Side-chain swaps in a minibinder against a CARDB domain-containing protein

The surface covered by the binder lay along an exposed β-strand of a CARDB domain-containing protein from Kitasatospora. It combined backbone groups available for hydrogen bonding with a neighbouring hydrophobic patch and a few charged residues.

Target sequence: MLATLDTGGNALGDVVITGVPRARTGGLHAVVVTITNTGLDTASYAVQVDFTDTSGKTVDSAVVGAERLPAGEQAQPVAFSRAPADQTLLPVVVKAVRF

Starting binder, 94 residues: MARLEINGVRIELGKRYRLRNRETGEIAILRAEPPEDPRAAYYLVIRNEKGGPPRRFFAEAKRPEDRESPEELARILSLALEGVMPNWEVTRLD

The two are predicted to dock like this:
Amino acid sequence: MLATLDTGGNALGDVVITGVPRARTGGLHAVVVTITNTGLDTASYAVQVDFTDTSGKTVDSAVVGAERLPAGEQAQPVAFSRAPADQTLLPVVVKAVRF
Amino acid sequence: MARLEINGVRIELGKRYRLRNRETGEIAILRAEPPEDPRAAYYLVIRNEKGGPPRRFFAEAKRPEDRESPEELARILSLALEGVMPNWEVTRLD
Repeated sequence: MLATLDTGGNALGDVVITGVPRARTGGLHAVVVTITNTGLDTASYAVQVDFTDTSGKTVDSAVVGAERLPAGEQAQPVAFSRAPADQTLLPVVVKAVRF
Repeated sequence: MARLEINGVRIELGKRYRLRNRETGEIAILRAEPPEDPRAAYYLVIRNEKGGPPRRFFAEAKRPEDRESPEELARILSLALEGVMPNWEVTRLD
């Protein structure tokens, strides 16, 4: 998982996250990670999302991605964390690669 | 097969559902498909009625050794989609 993040080109510009309100998930920490292949060729993506506390400390991490995403298409994996529901966490994309 | 619901509507593999945004009137078509990756329970393929490429929503286990069951992943997917699409009506087409 993390080794894949070291082998690709920087793809942060192809990634947007949408937070999922915890009131609607019963307290699950989750984000929808939208990956758009803006290139001309099929490509794979790997994206690391950290769930950080209010001081900026990483509490949990998830790696999501898309394999062989056709040009112009989107994949929307869900990154989630089982951290306690009463903890406030801010999801942050810390790395995204295209390969 | 894991149970998948979105906004109170049961989603079955291979069936089509209309998603309608109550605020904007935007329409999209959803179809649940088996995932290419066995670590996921479903791919929800969504295409906006006005065009554009399809989008695939899915939830997958965080690691190969992770303990998420297909049922748990389907629940996570349902909750995530309901959370980001709260004002969308879901109607079965077939």

In the starting model, the binder's fourth strand paired with the target's Q74, Q76 and V78. Its first helix lay over the target's T18, T25, L28, V32, V78 and F80, and salt bridges reached the target's D60 and R82. All structures, and every gain or loss described here, were estimated by computation rather than measured. Each candidate was built on the best design so far, called the baseline, and compared with it.

The first candidate swapped R to Q at position 56, in the pairing strand, where the backbone hydrogen-bonded to the target's Q74 and Q76. It ranked worse. Only the bond to Q76 remained, suggesting that a side chain can influence how well its backbone pairs.

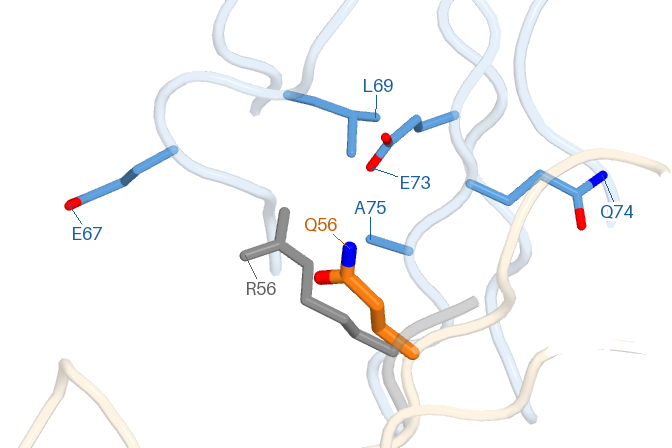
R to Q at position 56 near the target's E67, E73 and Q74, with the old side chain gray, the new one orange and target residues blue. Dashes in these pictures mark polar contacts in a single prediction; the text counts only contacts that most of the models share.

The next combined F to Y at position 58, K to D at position 62 and L to R at position 79. F58 had paired with the target's Q76 and V78 and rested on P77, K62 had formed a salt bridge with its D60, and L79 had touched its T25. The predicted loss was large, and the binder could not be placed reliably. An aspartate facing D60 might have been repelled, but no swap could be blamed individually.

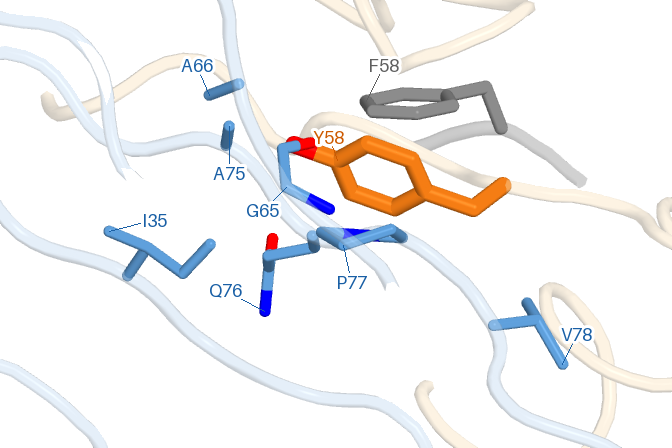
F to Y at position 58, overlaid on the baseline pose, near the target's G65, Q76 and P77.

Another candidate joined R to Q at position 56 with F to A at position 57 and L to E at position 77. Beside the strand-pairing R56, F57 had lain against the target's V32 and Q76, while the helical L77 had grazed V78. It ranked far worse, with no dependable bound arrangement. Removing a ring and adding charge near hydrophobic surface may both have contributed.

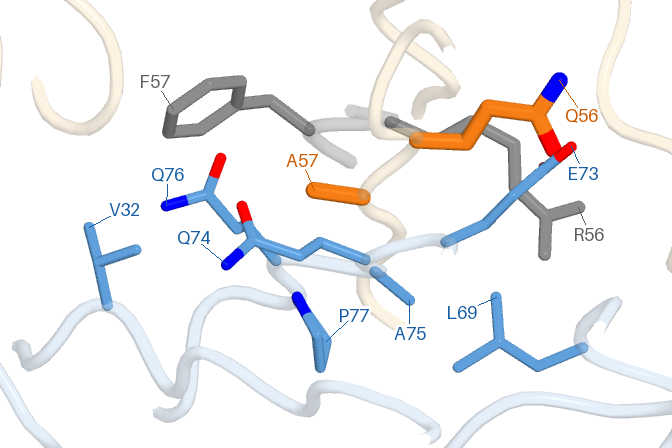
R to Q at position 56 and F to A at position 57, overlaid on the baseline pose, near the target's V32, Q74 and Q76.

The swap of L to F at position 73 altered a helix residue that only brushed the target's F80. It was predicted to diminish binding sharply, and the binder's placement became uncertain. The ring may have crowded the helix against its surroundings.

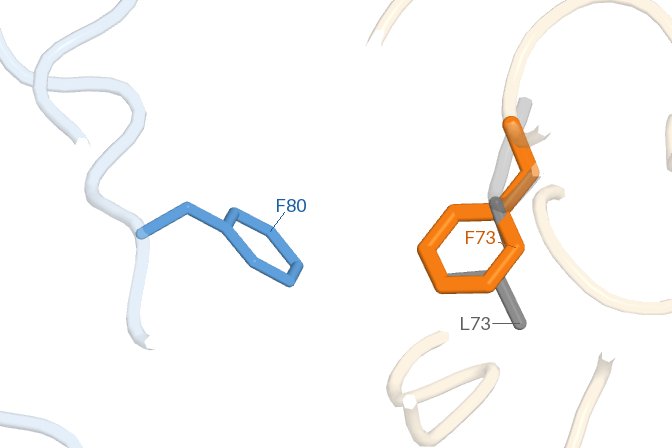
L to F at position 73, overlaid on the baseline pose, beside the target's F80.

One helical turn along, I to M at position 76 replaced a side chain nestled against the target's L28 and F80. The candidate ranked far worse and yielded no trustworthy complex. Methionine is also hydrophobic, so the compact, branched shape of isoleucine probably mattered.

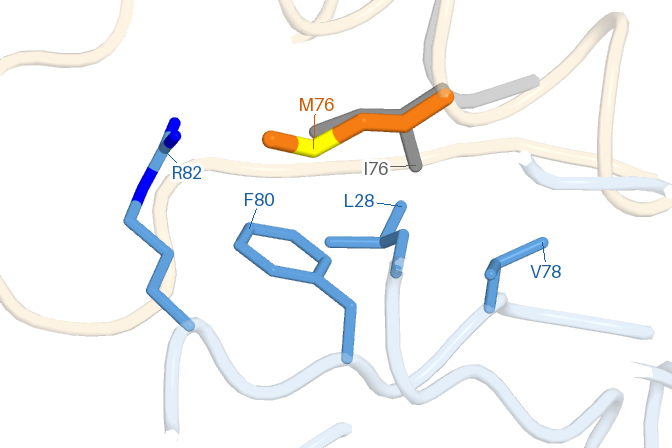
I to M at position 76 among the target's L28, V78 and F80.

With E to W at position 82, the residue exchanged was a helical glutamate in marginal contact with the target's R24. The result was a predicted loss. Tryptophan lay against R24, and the binder's E60 reached the target's V64 and G65, but contacts with T18, S61 and V78 were lost and the binder's D37 approached the like-charged target E67. These shifts apparently outweighed the added contact.

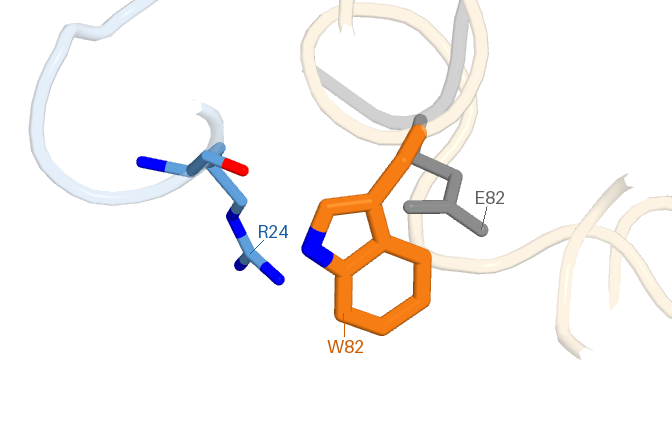
E to W at position 82 beside the target's R24.

The swap of A to L at position 80 enlarged a helix residue that sat against the target's V78. It ranked far worse, and no convincing pose emerged. Leucine may have been too big for the space between helix and target.

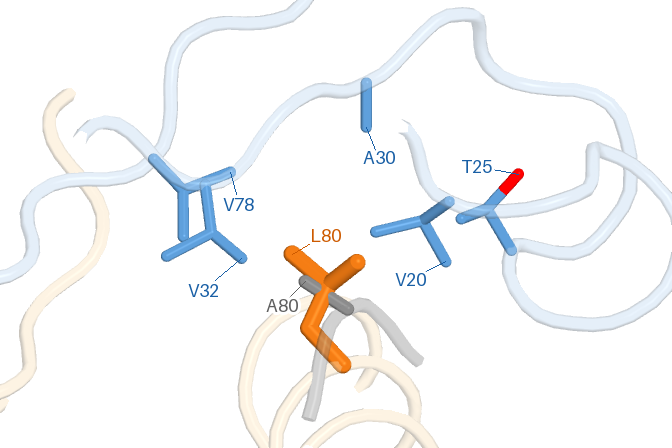
A to L at position 80 near the target's V20, V32 and V78.

In the strand, F to L at position 58 removed the ring resting on the target's P77, between backbone bonds to Q76 and V78. A large predicted loss followed, with the docking left unresolved. Aromatic rings stack well against proline, which leucine probably could not reproduce.

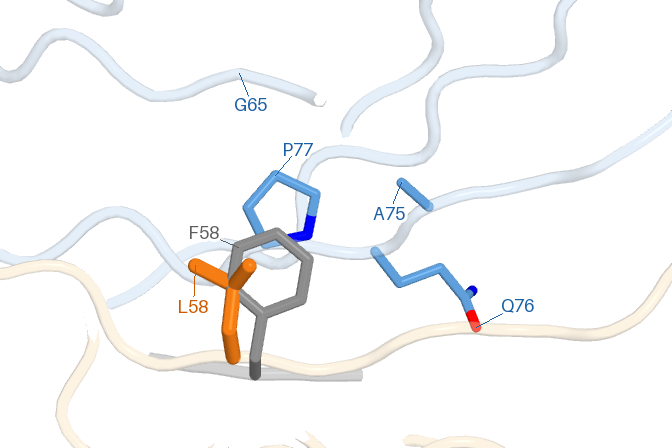
F to L at position 58 near the target's A75, Q76 and P77.

Further along that strand, E to Q at position 60 neutralised a residue that had scarcely reached the target's F80. This was predicted to boost binding, and the candidate became the baseline. Q60 touched the target's V64, hydrogen-bonded to the G65 backbone and paired its own backbone with V78. The binder's R39, P54 and R55 gained hydrogen bonds to V63, Q74 and Q76 respectively, although A59, K62 and V84 gave up contacts. A neutral amide, able to donate hydrogen bonds, plausibly suited this partly hydrophobic site better than a carboxylate.

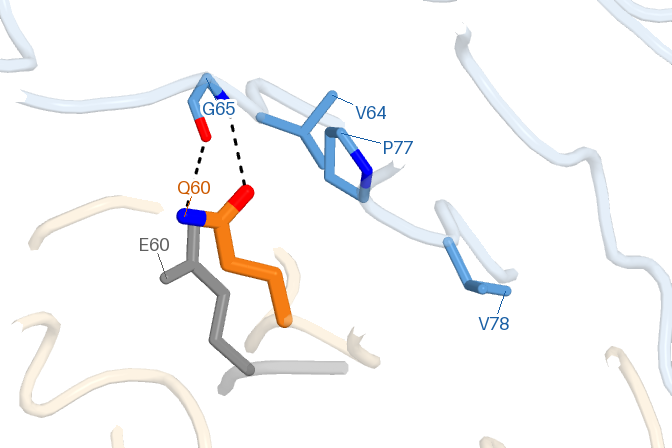
E to Q at position 60 near the target's V64, G65 and V78.

On the new baseline, Y to F at position 42 removed a hydroxyl from a loop residue with no persistent target contact. It ranked worse. Phenylalanine also stayed clear of the target, but the binder's P54 lost its backbone bond to the target's Q74, hinting at an indirect effect through the fold.

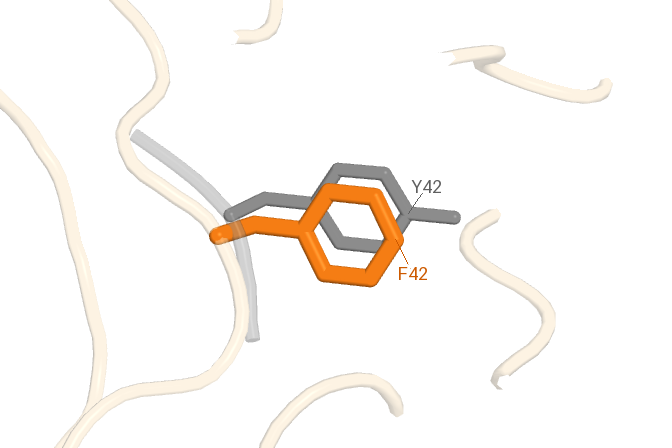
Y to F at position 42, with no target residue close enough to draw.

The swap of I to T at position 29 concerned the binder's second strand, also away from the target. It produced a predicted gain and was carried forward with Q60. Threonine made no lasting target contact, and the binder's P64 ceased to touch the target's L2. The contacts did not explain the gain.

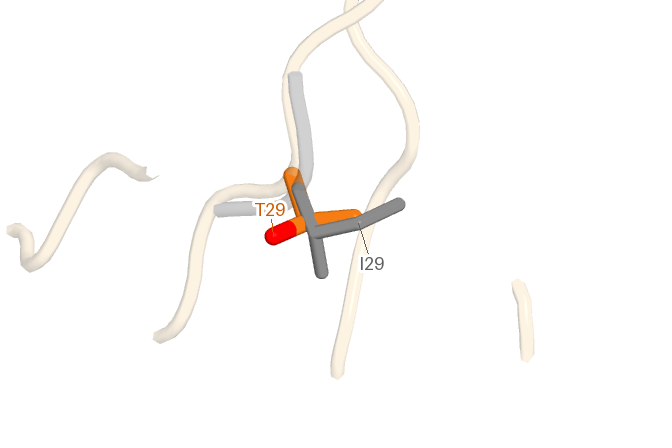
I to T at position 29, with no target residue within drawing range.

The following candidate combined P to G at position 54, F to Y at position 58 and A to L at position 59. P54 had touched the target's E73 and paired with Q74, F58 had lain on its Q76 and P77, and A59 had skimmed its V78. The combination ranked far worse. Y58 bonded to the target's G65 backbone and L59 reached V78 and F80, but G54 no longer touched E73, and the binder's E68 lost both F80 and its salt bridge with R82. Added bulk or flexibility may have shifted the binder, though the swaps could not be separated.

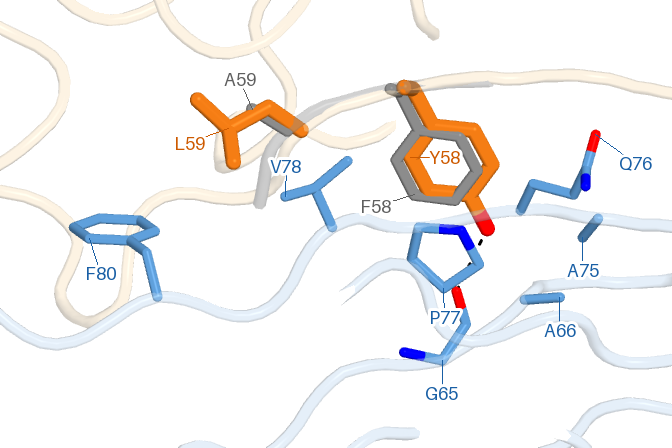
F to Y at position 58 and A to L at position 59 near the target's G65, P77, V78 and F80.

The swap of I to L at position 6 exchanged isomers in a loop that made no regular contact with the target. It was predicted to diminish binding greatly. Leucine remained off the interface, yet the binder's F57 and F58 lost side-chain contacts with the target's V78 and Q76, respectively. Altered packing within the binder may have been transmitted to the strand.

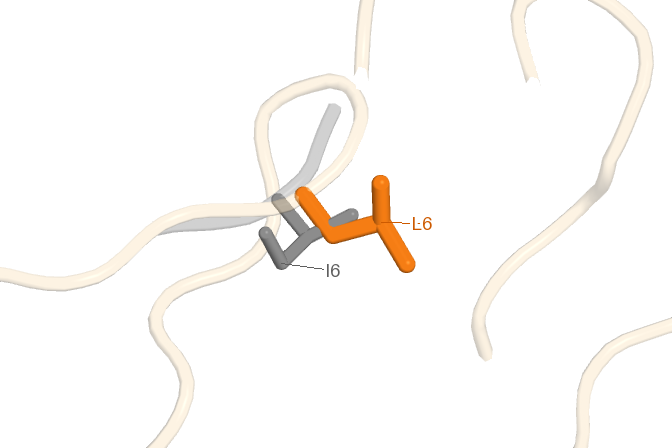
I to L at position 6, with no target residue near enough to show.

Back in the helix, A to F at position 80 put a ring where a methyl group had met the target's V78. The predicted loss was large. F80 of the binder reached the target's V20, V32 and V78, but the pairing strand lost contacts with Q74 and Q76. The ring probably wedged the partners apart.

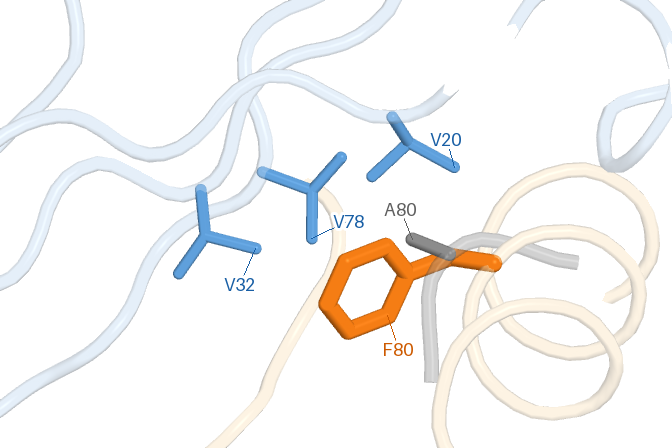
A to F at position 80 among the target's V20, V32 and V78.

At the same site against the target's V78, A to K at position 80 introduced a long, positive side chain. It ranked far worse, and the model settled on no reliable placement. Burying a charge among valines would be costly, in addition to the bulk.

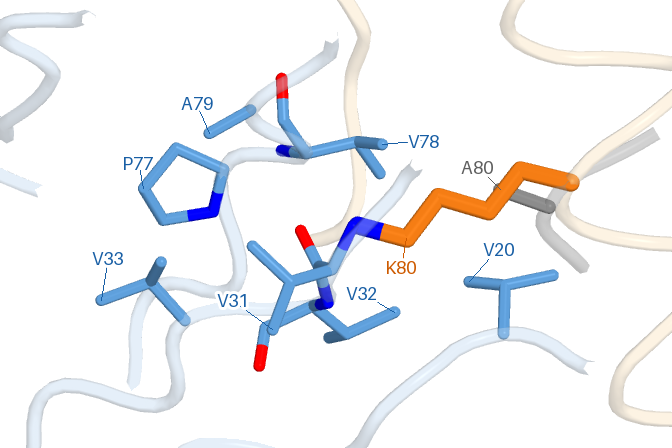
A to K at position 80, overlaid on the baseline pose, near the target's V20, V32 and V78.

The swap of F to L at position 58 was then tried on the current baseline, where the ring covered the target's Q76 and P77. It ranked far worse here too. Leucine kept P77 and the backbone bond to V78 but lost Q76 altogether, and the binder's F57 slipped off V78. Despite new contacts elsewhere with the target's E73 and F80, the ring seemed necessary to keep the strand seated.

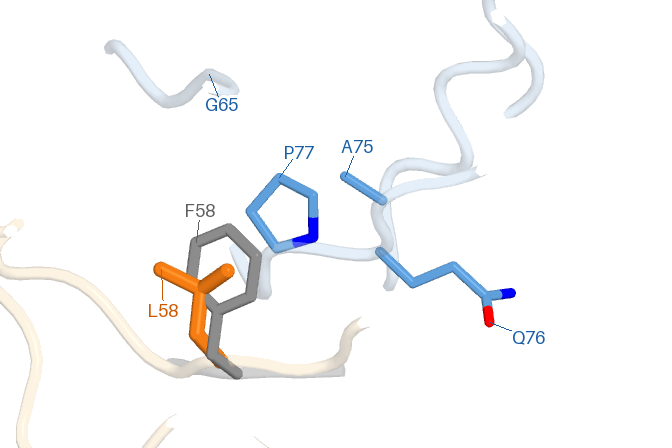
F to L at position 58 beside the target's G65, Q76 and P77.

With K to M at position 62, a loop residue lost its charge, having formed a salt bridge with the target's D60, touched A62 and paired with V63. A steep predicted loss resulted. Methionine contacted the target's A62, V64, A79 and F80, and the binder's R63 took over the bridge to D60. However, the hydrogen bonds from residues 39 and 62 to the target's V63 disappeared, and Q60 left V64. Lysine probably held this loop in a way that hydrophobic contact could not.

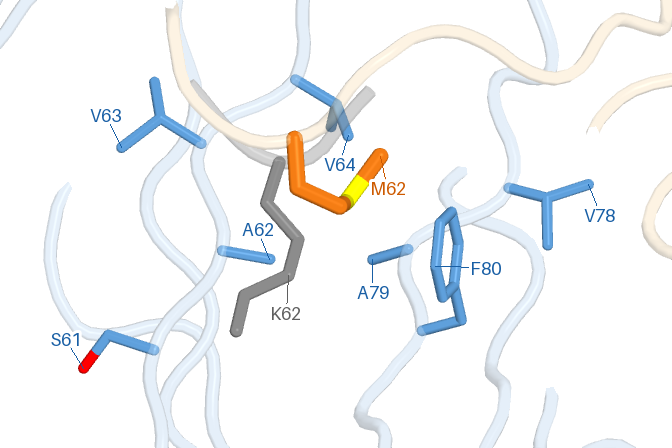
K to M at position 62 near the target's A62, V64 and F80.

The swap of A to E at position 80 placed a negative charge at the helix contact with the target's V78. It ranked far worse, leaving the bound geometry in doubt. Since hydrophobic, positive and negative replacements all fared badly, size was the likeliest common cause.

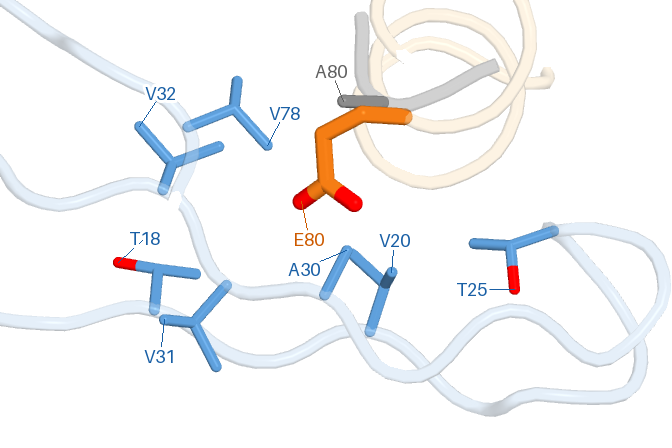
A to E at position 80 near the target's V20, V32 and V78.

A further candidate combined N to F at position 7 and E to R at position 23, both in loops, with L to F at position 81 in the helix. None of the original residues had touched the target consistently. The set was predicted to boost binding and became the baseline. F7 grazed the target's R24, R23 and F81 of the binder stayed off the interface, and its K62 came to rest against the target's S61. These small changes did little to explain the gain, and no single swap could be credited.

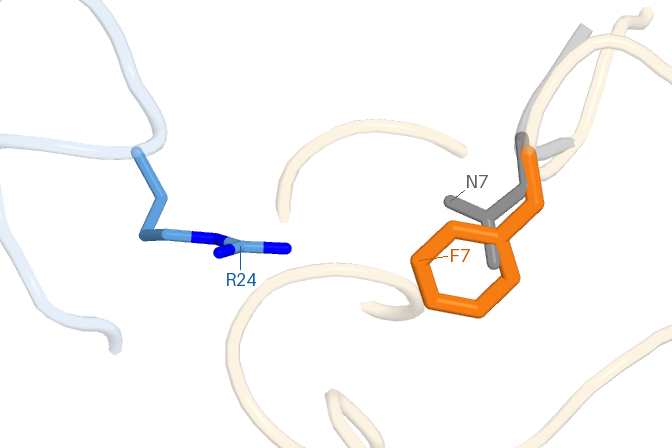
N to F at position 7 beside the target's R24.

That candidate was the best overall. Carrying F7, R23, T29, Q60 and F81, it ranked far better than the starting design, and its interface was predicted with confidence.

Final binder: MARLEIFGVRIELGKRYRLRNRRTGEIATLRAEPPEDPRAAYYLVIRNEKGGPPRRFFAQAKRPEDRESPEELARILSLAFEGVMPNWEVTRLD

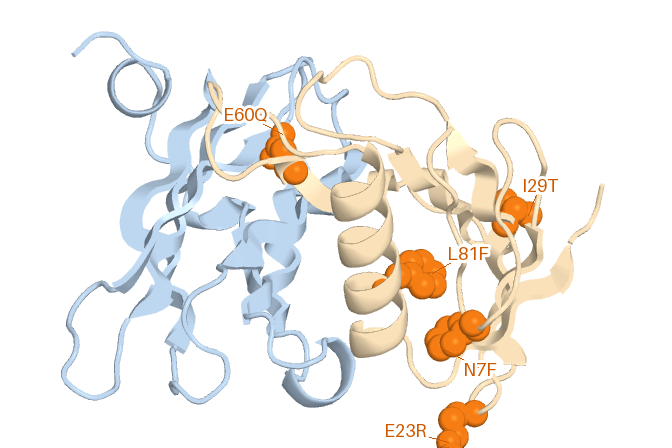
The final complex, with the target pale blue, the binder pale orange and side chains that differ from the start as orange spheres.

Taken together, the predictions favored a binder strand paired with the target's Q74, Q76 and V78, with arginine at position 56, phenylalanine at 58 over the target's P77, and neutral glutamine at 60 beside its V64 and G65. The retained F57 covered the target's V32, though it was never varied alone. In the helix, they favored a close hydrophobic fit: leucine at 73, branched isoleucine at 76 against the target's L28 and F80, and small alanine at 80 against its V78. Lysine was preferred at 62, facing the target's D60, while the binder's E68 and E72 supplied salt bridges to R82. The changes to avoid were bulk or charge at 80, larger aromatic rings at 73 or 82, and loss of the ring at 58 or the positive charge at 62. Extra contacts did not ensure a predicted gain, and even conservative swaps away from the interface, at 6 and 42, could diminish predicted binding.